# Designing an antibody Fv against Streptococcus flagellar FliJ protein

Target sequence: MIDQEIWKKRRQLEELEEDYYRSRKKIENEKEECDYRLNDLHRMLEGKHTVASHMLSQIEGDTSMLHYRLNQLATDFSQQMDLAYRKRLDQLETEEIKAKQKYSREYRELDEELTRILAKQRHIQDKRE

Starting Fv, with VH and VL each numbered sequentially: VH: QVQLQQSDAELVKPGASVKISCKASGYTSSRIRMHWAKQKPEQGLEWIGYINTYKGTTKYNEKFKGKATLTADKSSSTAYMQLNSLTSEDSAVYFCKRFYPTHWGQGTTLTVSS VL: DIQMTQSPASLSVSVGETVTITCRASENINKYLAWYQQKQGKSPQLLVYAASKLADGVPSRFSGSGSGTQYSLKINSLQSEDFGSYYCQHYDGNPRTFGGGTRLEIK

A model of the two together, with the target as the first chain:
Amino acid sequence: MIDQEIWKKRRQLEELEEDYYRSRKKIENEKEECDYRLNDLHRMLEGKHTVASHMLSQIEGDTSMLHYRLNQLATDFSQQMDLAYRKRLDQLETEEIKAKQKYSREYRELDEELTRILAKQRHIQDKRE
Amino acid sequence: QVQLQQSDAELVKPGASVKISCKASGYTSSRIRMHWAKQKPEQGLEWIGYINTYKGTTKYNEKFKGKATLTADKSSSTAYMQLNSLTSEDSAVYFCKRFYPTHWGQGTTLTVSS
Amino acid sequence: DIQMTQSPASLSVSVGETVTITCRASENINKYLAWYQQKQGKSPQLLVYAASKLADGVPSRFSGSGSGTQYSLKINSLQSEDFGSYYCQHYDGNPRTFGGGTRLEIK
């Protein structure tokens, strides 16, 4: 009965540690995915800008205003992508802080419970002897 | 294209400190996670850590805690790595990098000699 | 820490041959793996990320594959410009570790 309680609490601590380890890994991997996604979006933008610029160069006459507007659109979109990237990274760092706080609290609660059970086991064992 | 320009090679004495810089340029210089790696001659690569150059938050390989300190100046798009208490084991080429699109800096050779 | 065991350490092959380089992780890394090529005196360059996705500008003769703990880089119809060192790196959490490298020499 007491031995089963000790085993159960130790198991709960192990599961908490494993869950926290997986949570940390997931957050780091999502940070990496943000880098991938931003790169893909910038590559797509660069490709579309290059094609559009080439098409403009095939038009006879003065196309300087069209090139100016194209460059402004590309700049505006690039800035929007960078802002979204920064917001997502900030969210992930906030999630990281919350995960650490949750882990620290739950670990303390379980460890205090285990300490109480171990003290009870010692008293019971002392009486039996 | 994003360029990562690192500071020049350093020749230093044991016990000294050095600060290596990595400046990002180009329209994607706002990408903010900067990694650092170490490579000794005829040996593999070791990941040192990264810095979020916007917020200054860091993650380190445990092997390099106390040895390396990562900082950044977001106004100049420059990341820095300081190496302390140098020994001959710290002689290596050090790279800054973004994981991708990959552009690694050109490398900074550090030679620690008595 | 996740250890990366890369093999072979060196390989000497002829132009036109097909080569395979392998990396084994000490635990499941869920396809969070990159391959780099480094030529003598140069910075490493990304070839593959996410185990199988070719980086921009990388020739299609390069391919990555694998899952779990076993990953491979394959080079079909080797060209003279492919010689150099190759490294895998996992990025499944921290620390991110590199394989020991493979030196590819063309005979």

All structures and outcomes described here were computed rather than measured, and remain unverified predictions.

## Trial 1. VL Gly93

The first edit was VL Gly93 to Asp, and predicted binding worsened greatly. Gly93, in CDR-L3, had hydrogen-bonded to target Asn29 through its backbone, but the variant could not be placed reliably on FliJ. The site may leave little room for a side chain, or need a backbone shape that glycine adopts most easily. The starting design remained the incumbent, the best design so far.

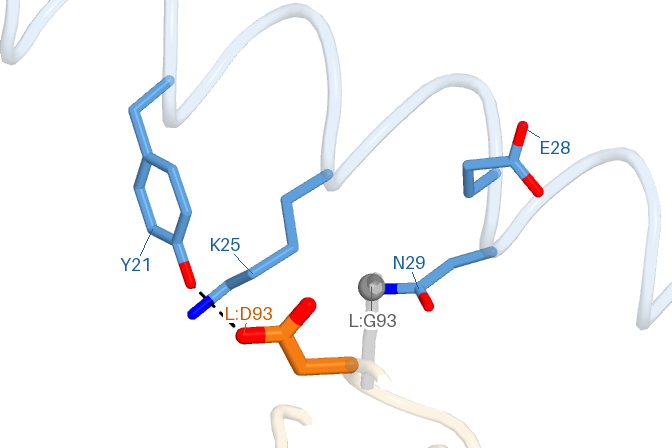
VL Gly93 to Asp near target Tyr21, Lys25, Glu28 and Asn29, with the old side chain gray, the new one orange and target residues blue. The close-ups each come from a single predicted structure, whose polar contacts are dashed; a bond that most other predictions lack is treated as absent in the text.

## Trial 2. VL Asp92

Predicted binding by the VL Asp92 to Ser variant surpassed that of the incumbent. The CDR-L3 aspartate had formed a salt bridge with target Lys25 and a hydrogen bond to Asn29; serine only grazed both. However, VL Glu27 now packed against target Tyr21 and VL Asn28 made a backbone hydrogen bond to Lys25, although VH Arg31 stopped packing on target Asn39. A smaller, neutral residue may have let CDR-L1 settle closer. The edit was kept.

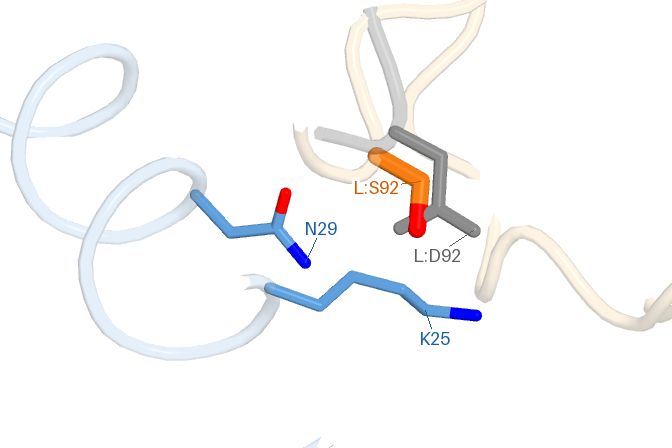
VL Asp92 to Ser beside target Lys25 and Asn29.

## Trial 3. VH Ser30 and Ile32

Together, VH Ser30 to Thr and Ile32 to Pro made the Fv bind better in the model. In CDR-H1, Ser30 had rested against target Asp82, whereas threonine merely brushed Asp82 and Arg86. Proline preserved the isoleucine's packing on target Tyr85 and Leu89, and VH Arg33 gained a salt bridge to target Glu28. Proline may have stiffened the loop, but neither edit was tested alone. Both were carried forward.

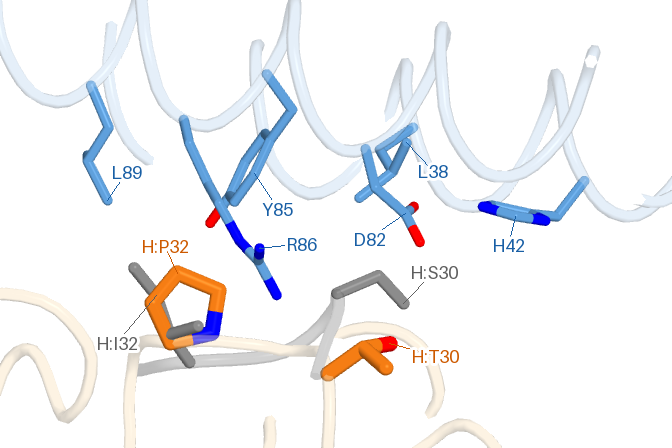
VH Ser30 to Thr and Ile32 to Pro near target Asp82, Tyr85, Arg86 and Leu89.

## Trial 4. VL Tyr32

The modeled complex suggested that VL Tyr32 to Arg loosened binding. Both side chains at this CDR-L1 position packed against target Asn29, and arginine replaced a hydrogen bond to target Glu33 with a salt bridge. VL Asp56 also gained packing on target Arg43, but VH Arg33 lost its bridge to Glu28, which may have outweighed these gains. The incumbent stood.

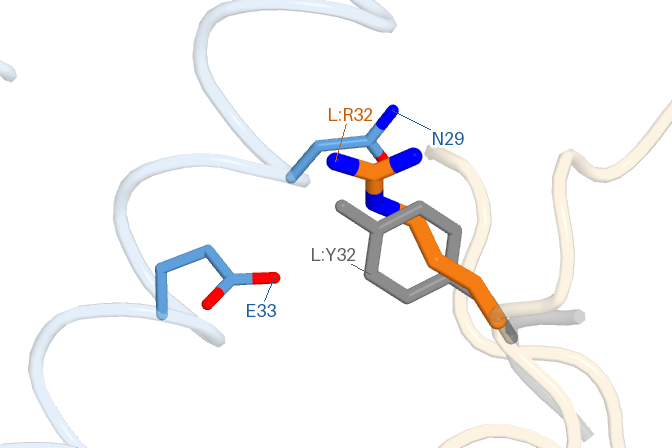
VL Tyr32 to Arg beside target Asn29 and Glu33.

## Trial 5. VH Arg33 and Tyr100, VL Glu27 and Gly93

Combining VH Arg33 to Lys, VH Tyr100 to Arg, VL Glu27 to Asp and VL Gly93 to Leu sharply weakened predicted binding. Arg33 had bridged target Glu28, Glu32 and Asp35, and Tyr100 had lain against target Tyr36 and Asn39. Glu27 had engaged target Tyr21 and Lys25, and Gly93 target Asn29. No dependable pose emerged, and the blame could not be divided among the edits. All were discarded.

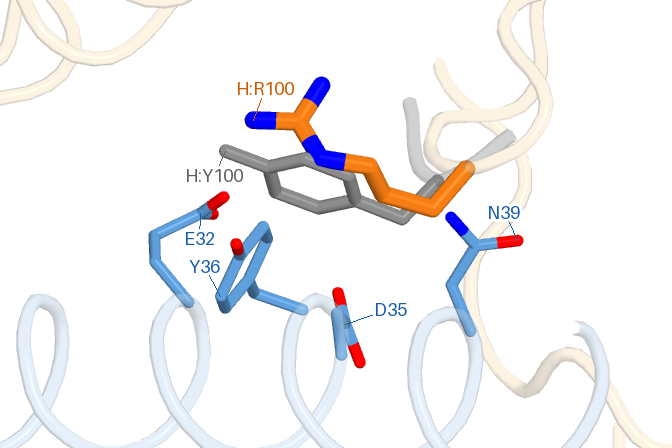
VH Tyr100 to Arg, with variant and parent superimposed, near target Glu32, Asp35, Tyr36 and Asn39.

## Trial 6. VH Arg33

The next edit was VH Arg33 to Val, and computed binding fell steeply. Besides reaching three target carboxylates, this CDR-H1 arginine had packed against target Lys31 and Leu89. The variant found no convincing pose, probably because short, uncharged valine could neither span that distance nor pair with the acids. Arginine was retained.

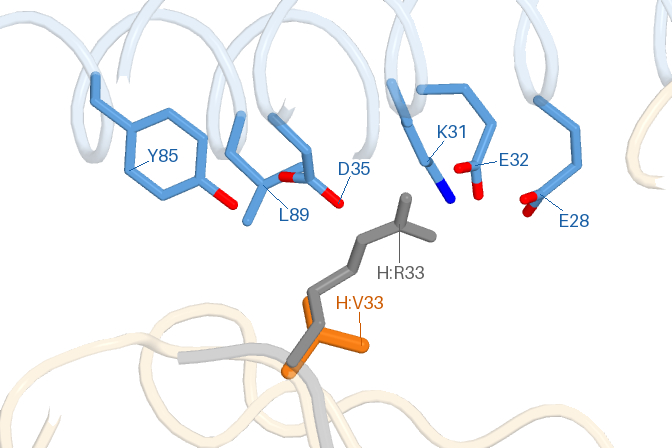
VH Arg33 to Val, with variant and parent superimposed, near target Glu28, Lys31, Glu32, Asp35 and Leu89.

## Trial 7. VL Tyr32, Asp56, Tyr91 and Arg96

With VL Tyr32 to His, Asp56 to Glu, Tyr91 to Asp and Arg96 to Thr, predicted binding trailed far behind the incumbent's. The Fv adopted a different pose. His32 and Asp91 engaged target Arg43, whereas the tyrosines had contacted target Asn29, Glu33 and Glu32. Position 56 gave up Arg43 and just touched target Ser53, and Thr96 offered nothing steady in place of arginine's bridges to target Glu28 and Glu32. Removing a positive charge and adding a negative one plausibly disfavored the original acidic site. None of the edits was kept.

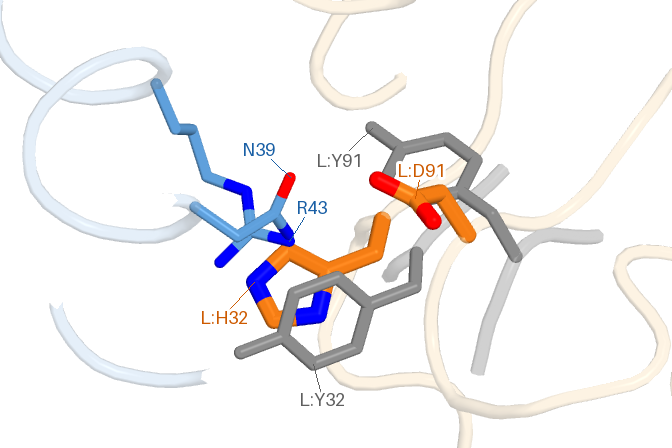
VL Tyr91 to Asp and Tyr32 to His, with parent and variant superimposed, near target Asn39 and Arg43.

## Trial 8. VH Phe99

VH Phe99 to Leu made the Fv bind no differently, as far as the model could tell. Both residues at this CDR-H3 position only skimmed target Glu32, so the aromatic ring apparently added little that leucine could not supply. The incumbent kept phenylalanine.

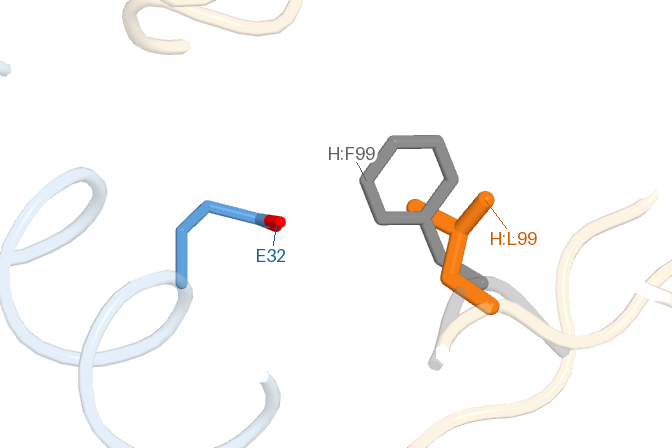
VH Phe99 to Leu beside target Glu32.

## Trial 9. VH Arg33 and VL Gly93

The model suggested that VH Arg33 to Ile with VL Gly93 to Ser loosened binding drastically. Isoleucine could not reproduce arginine's salt bridges, and serine added a side chain where the backbone had met target Asn29. The variant's placement was uncertain. Either edit might have sufficed, since each position had already proved sensitive alone, and both were dropped.

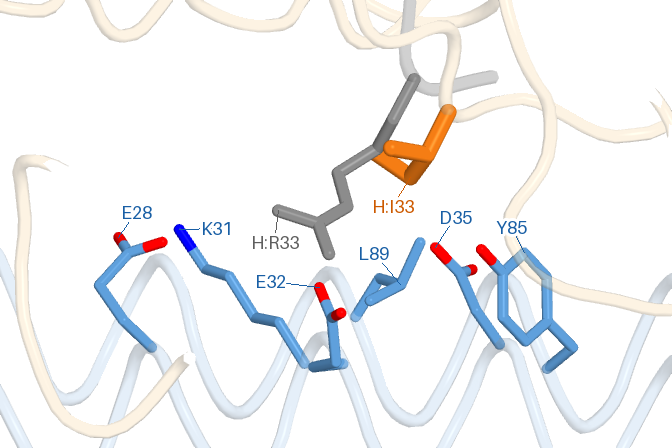
VH Arg33 to Ile near target Glu28, Lys31, Glu32, Asp35, Tyr85 and Leu89.

## Trial 10. VH Arg33, Tyr54 and Lys59, VL Gly93

VH Arg33 to Lys, Tyr54 to Phe and Lys59 to Gly, together with VL Gly93 to Asp, severely weakened predicted binding. In CDR-H2, Tyr54 had packed against target Arg86 and Lys59 had paired with target Glu96. No reliable pose remained. Because Gly93 to Asp had done as much alone, the trial revealed little about the VH edits, including whether lysine could replace Arg33. The incumbent was unchanged.

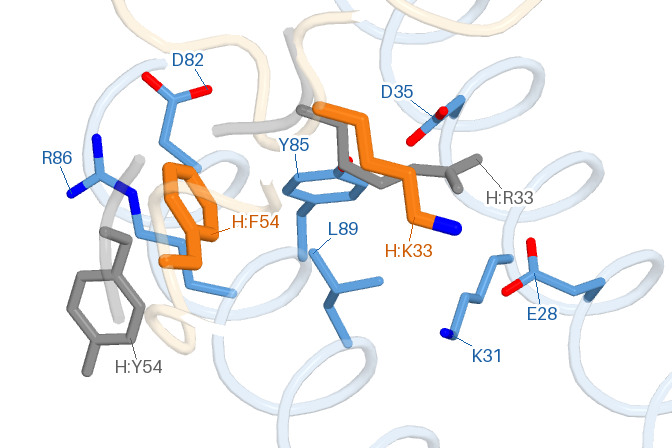
VH Arg33 to Lys and Tyr54 to Phe, with variant and parent superimposed, near target Glu28, Asp35, Arg86 and Leu89.

## Trial 11. VL Tyr49 and Arg96

Here the edits were VL Tyr49 to Leu and Arg96 to Ala, and predicted binding worsened. Framework Tyr49 had leaned on target Tyr36, and Arg96 of CDR-L3 had bridged target Glu28 and Glu32. Neither replacement held a steady contact, probably for lack of reach and, at position 96, charge. VH Arg33 also lost its packing on target Lys31, and VL Gly93 its bond to Asn29. The pair was set aside.

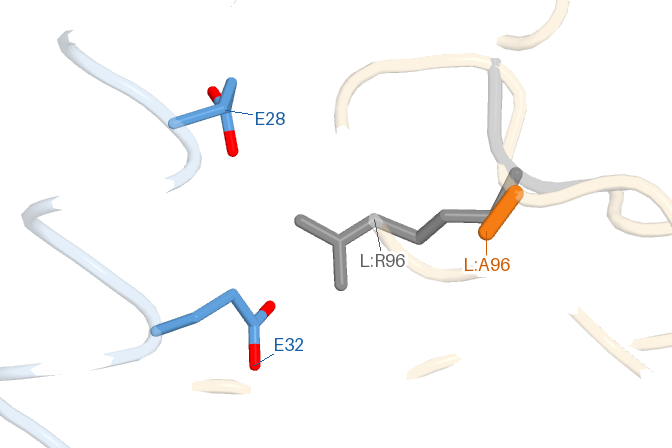
VL Arg96 to Ala beside target Glu28 and Glu32.

## Trial 12. VL Asp56

Computed binding by the VL Asp56 to Glu variant resembled that of the incumbent. The CDR-L2 aspartate had formed a salt bridge with target Arg43, which the longer glutamate scarcely reached. That bridge therefore seemed to contribute little. Aspartate stayed.

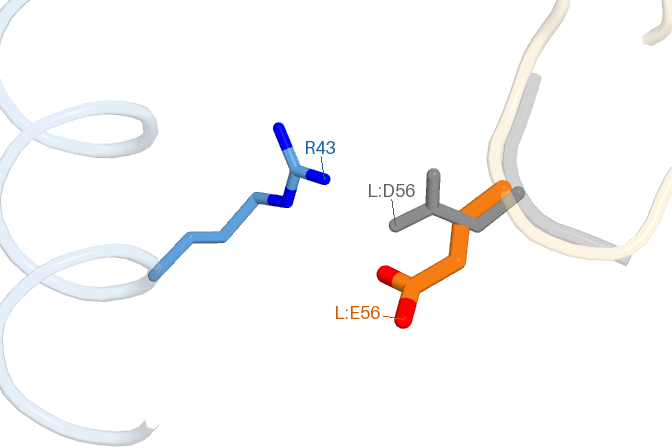
VL Asp56 to Glu beside target Arg43.

## Trial 13. VL Glu27

VL Glu27 to Lys made the Fv bind worse in the model. The CDR-L1 glutamate had packed against and hydrogen-bonded to target Tyr21 while pairing with Lys25. Lysine kept only a glancing contact with Tyr21, and VH Arg33 lost its bridge to target Glu28. Reversing the charge probably turned attraction to Lys25 into repulsion. The edit was not adopted.

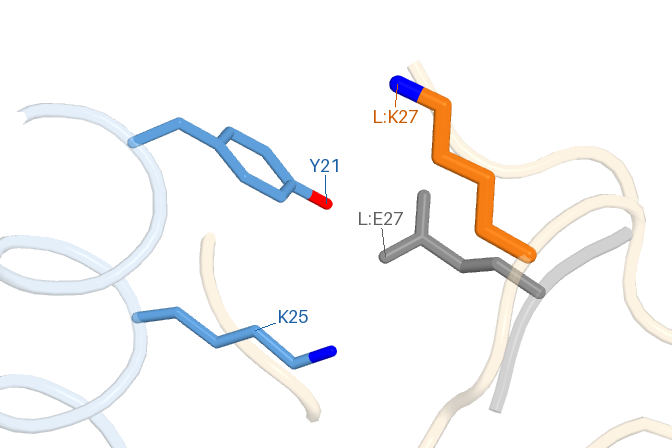
VL Glu27 to Lys beside target Tyr21 and Lys25.

## Trial 14. VL Tyr32

The prediction was that VL Tyr32 to Gln greatly loosened binding, leaving no trustworthy pose. Tyrosine had packed against target Asn29 and hydrogen-bonded to Glu33. Glutamine can also form hydrogen bonds, but may have lacked the size that let tyrosine and arginine cover Asn29. The incumbent stood.

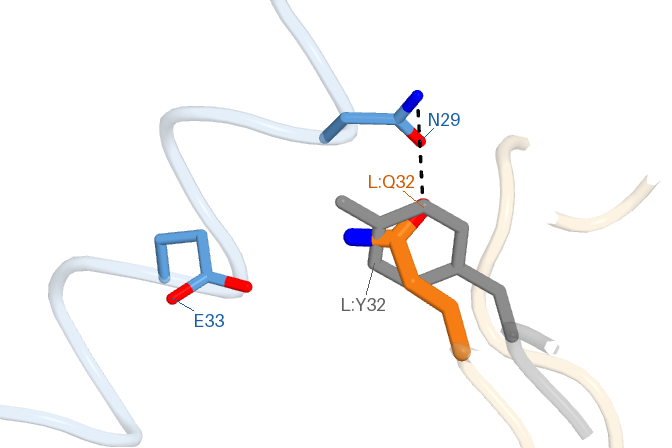
VL Tyr32 to Gln beside target Asn29 and Glu33.

## Trial 15. VH Thr30 and Lys55, VL Tyr32 and Asn94

VH Thr30 to Ser, VH Lys55 to Ser, VL Tyr32 to Arg and VL Asn94 to Val together improved predicted binding. Ser30, like threonine, hardly touched target Asp82. Ser55 exchanged salt bridges with target Asp90 and Glu93 for a hydrogen bond to Glu93. Arg32 still packed on target Asn29 and Val94 on target Glu28, although each position lost a hydrogen bond.

Elsewhere, VH Tyr100 gained packing and a hydrogen bond with target Glu32, and VL Ser92 bonded to target Lys25. The bridges from VH Arg33 to Glu32 and from VL Arg96 to Glu28 disappeared. No single edit could be credited. Tyr32 to Arg had been unfavorable alone, so its effect either depended on context or was outweighed here. All four edits were kept.

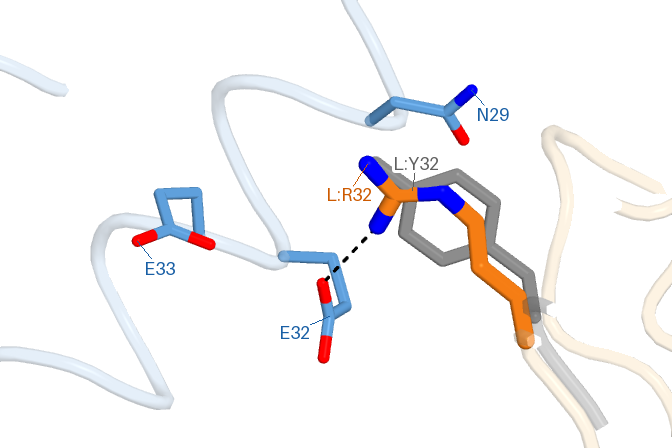
VL Tyr32 to Arg near target Asn29, Glu32 and Glu33.

## The resulting design

The best design overall came from trial 15: VH: QVQLQQSDAELVKPGASVKISCKASGYTSSRPRMHWAKQKPEQGLEWIGYINTYSGTTKYNEKFKGKATLTADKSSSTAYMQLNSLTSEDSAVYFCKRFYPTHWGQGTTLTVSS VL: DIQMTQSPASLSVSVGETVTITCRASENINKRLAWYQQKQGKSPQLLVYAASKLADGVPSRFSGSGSGTQYSLKINSLQSEDFGSYYCQHYSGVPRTFGGGTRLEIK

It differed from the start by VH Ile32 to Pro and Lys55 to Ser, and VL Tyr32 to Arg, Asp92 to Ser and Asn94 to Val. Its interface was modeled with confidence, and its predicted binding was far better than the starting design's.

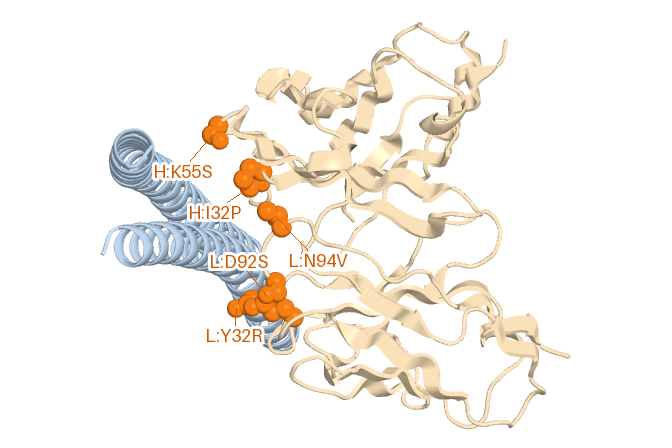
The whole final complex, with the target pale blue, the binder pale orange and side chains that differ from the start as orange spheres.

## What FliJ wants from a binder

The predictions favored a long, positive side chain reaching into the acidic helical face around target Glu28, Glu32 and Asp35. VH Arg33 filled this role, and every variant that replaced it fared far worse. They also favored glycine at VL 93, an acid at VL 27 facing target Tyr21 and Lys25, small neutral serine at VL 92, and a large residue at VL 32 against target Asn29.

Other contacts in the final model were not tested singly. VH Tyr100 covered target Glu32, Asp35, Tyr36 and Asn39, VH Pro32 packed on target Tyr85, and VH Asn52, Ser55 and Thr57 supplied hydrogen bonds to target Glu93. VH 99 and VL 56 tolerated conservative edits.

The predictions argued against short hydrophobic residues at VH 33, side chains at VL 93, lysine at VL 27, glutamine at VL 32, and trimming VL Tyr49 and Arg96 together. Salt bridges alone were a poor guide: one variant gained a bridge and fared worse, while two gave up bridges and fared better.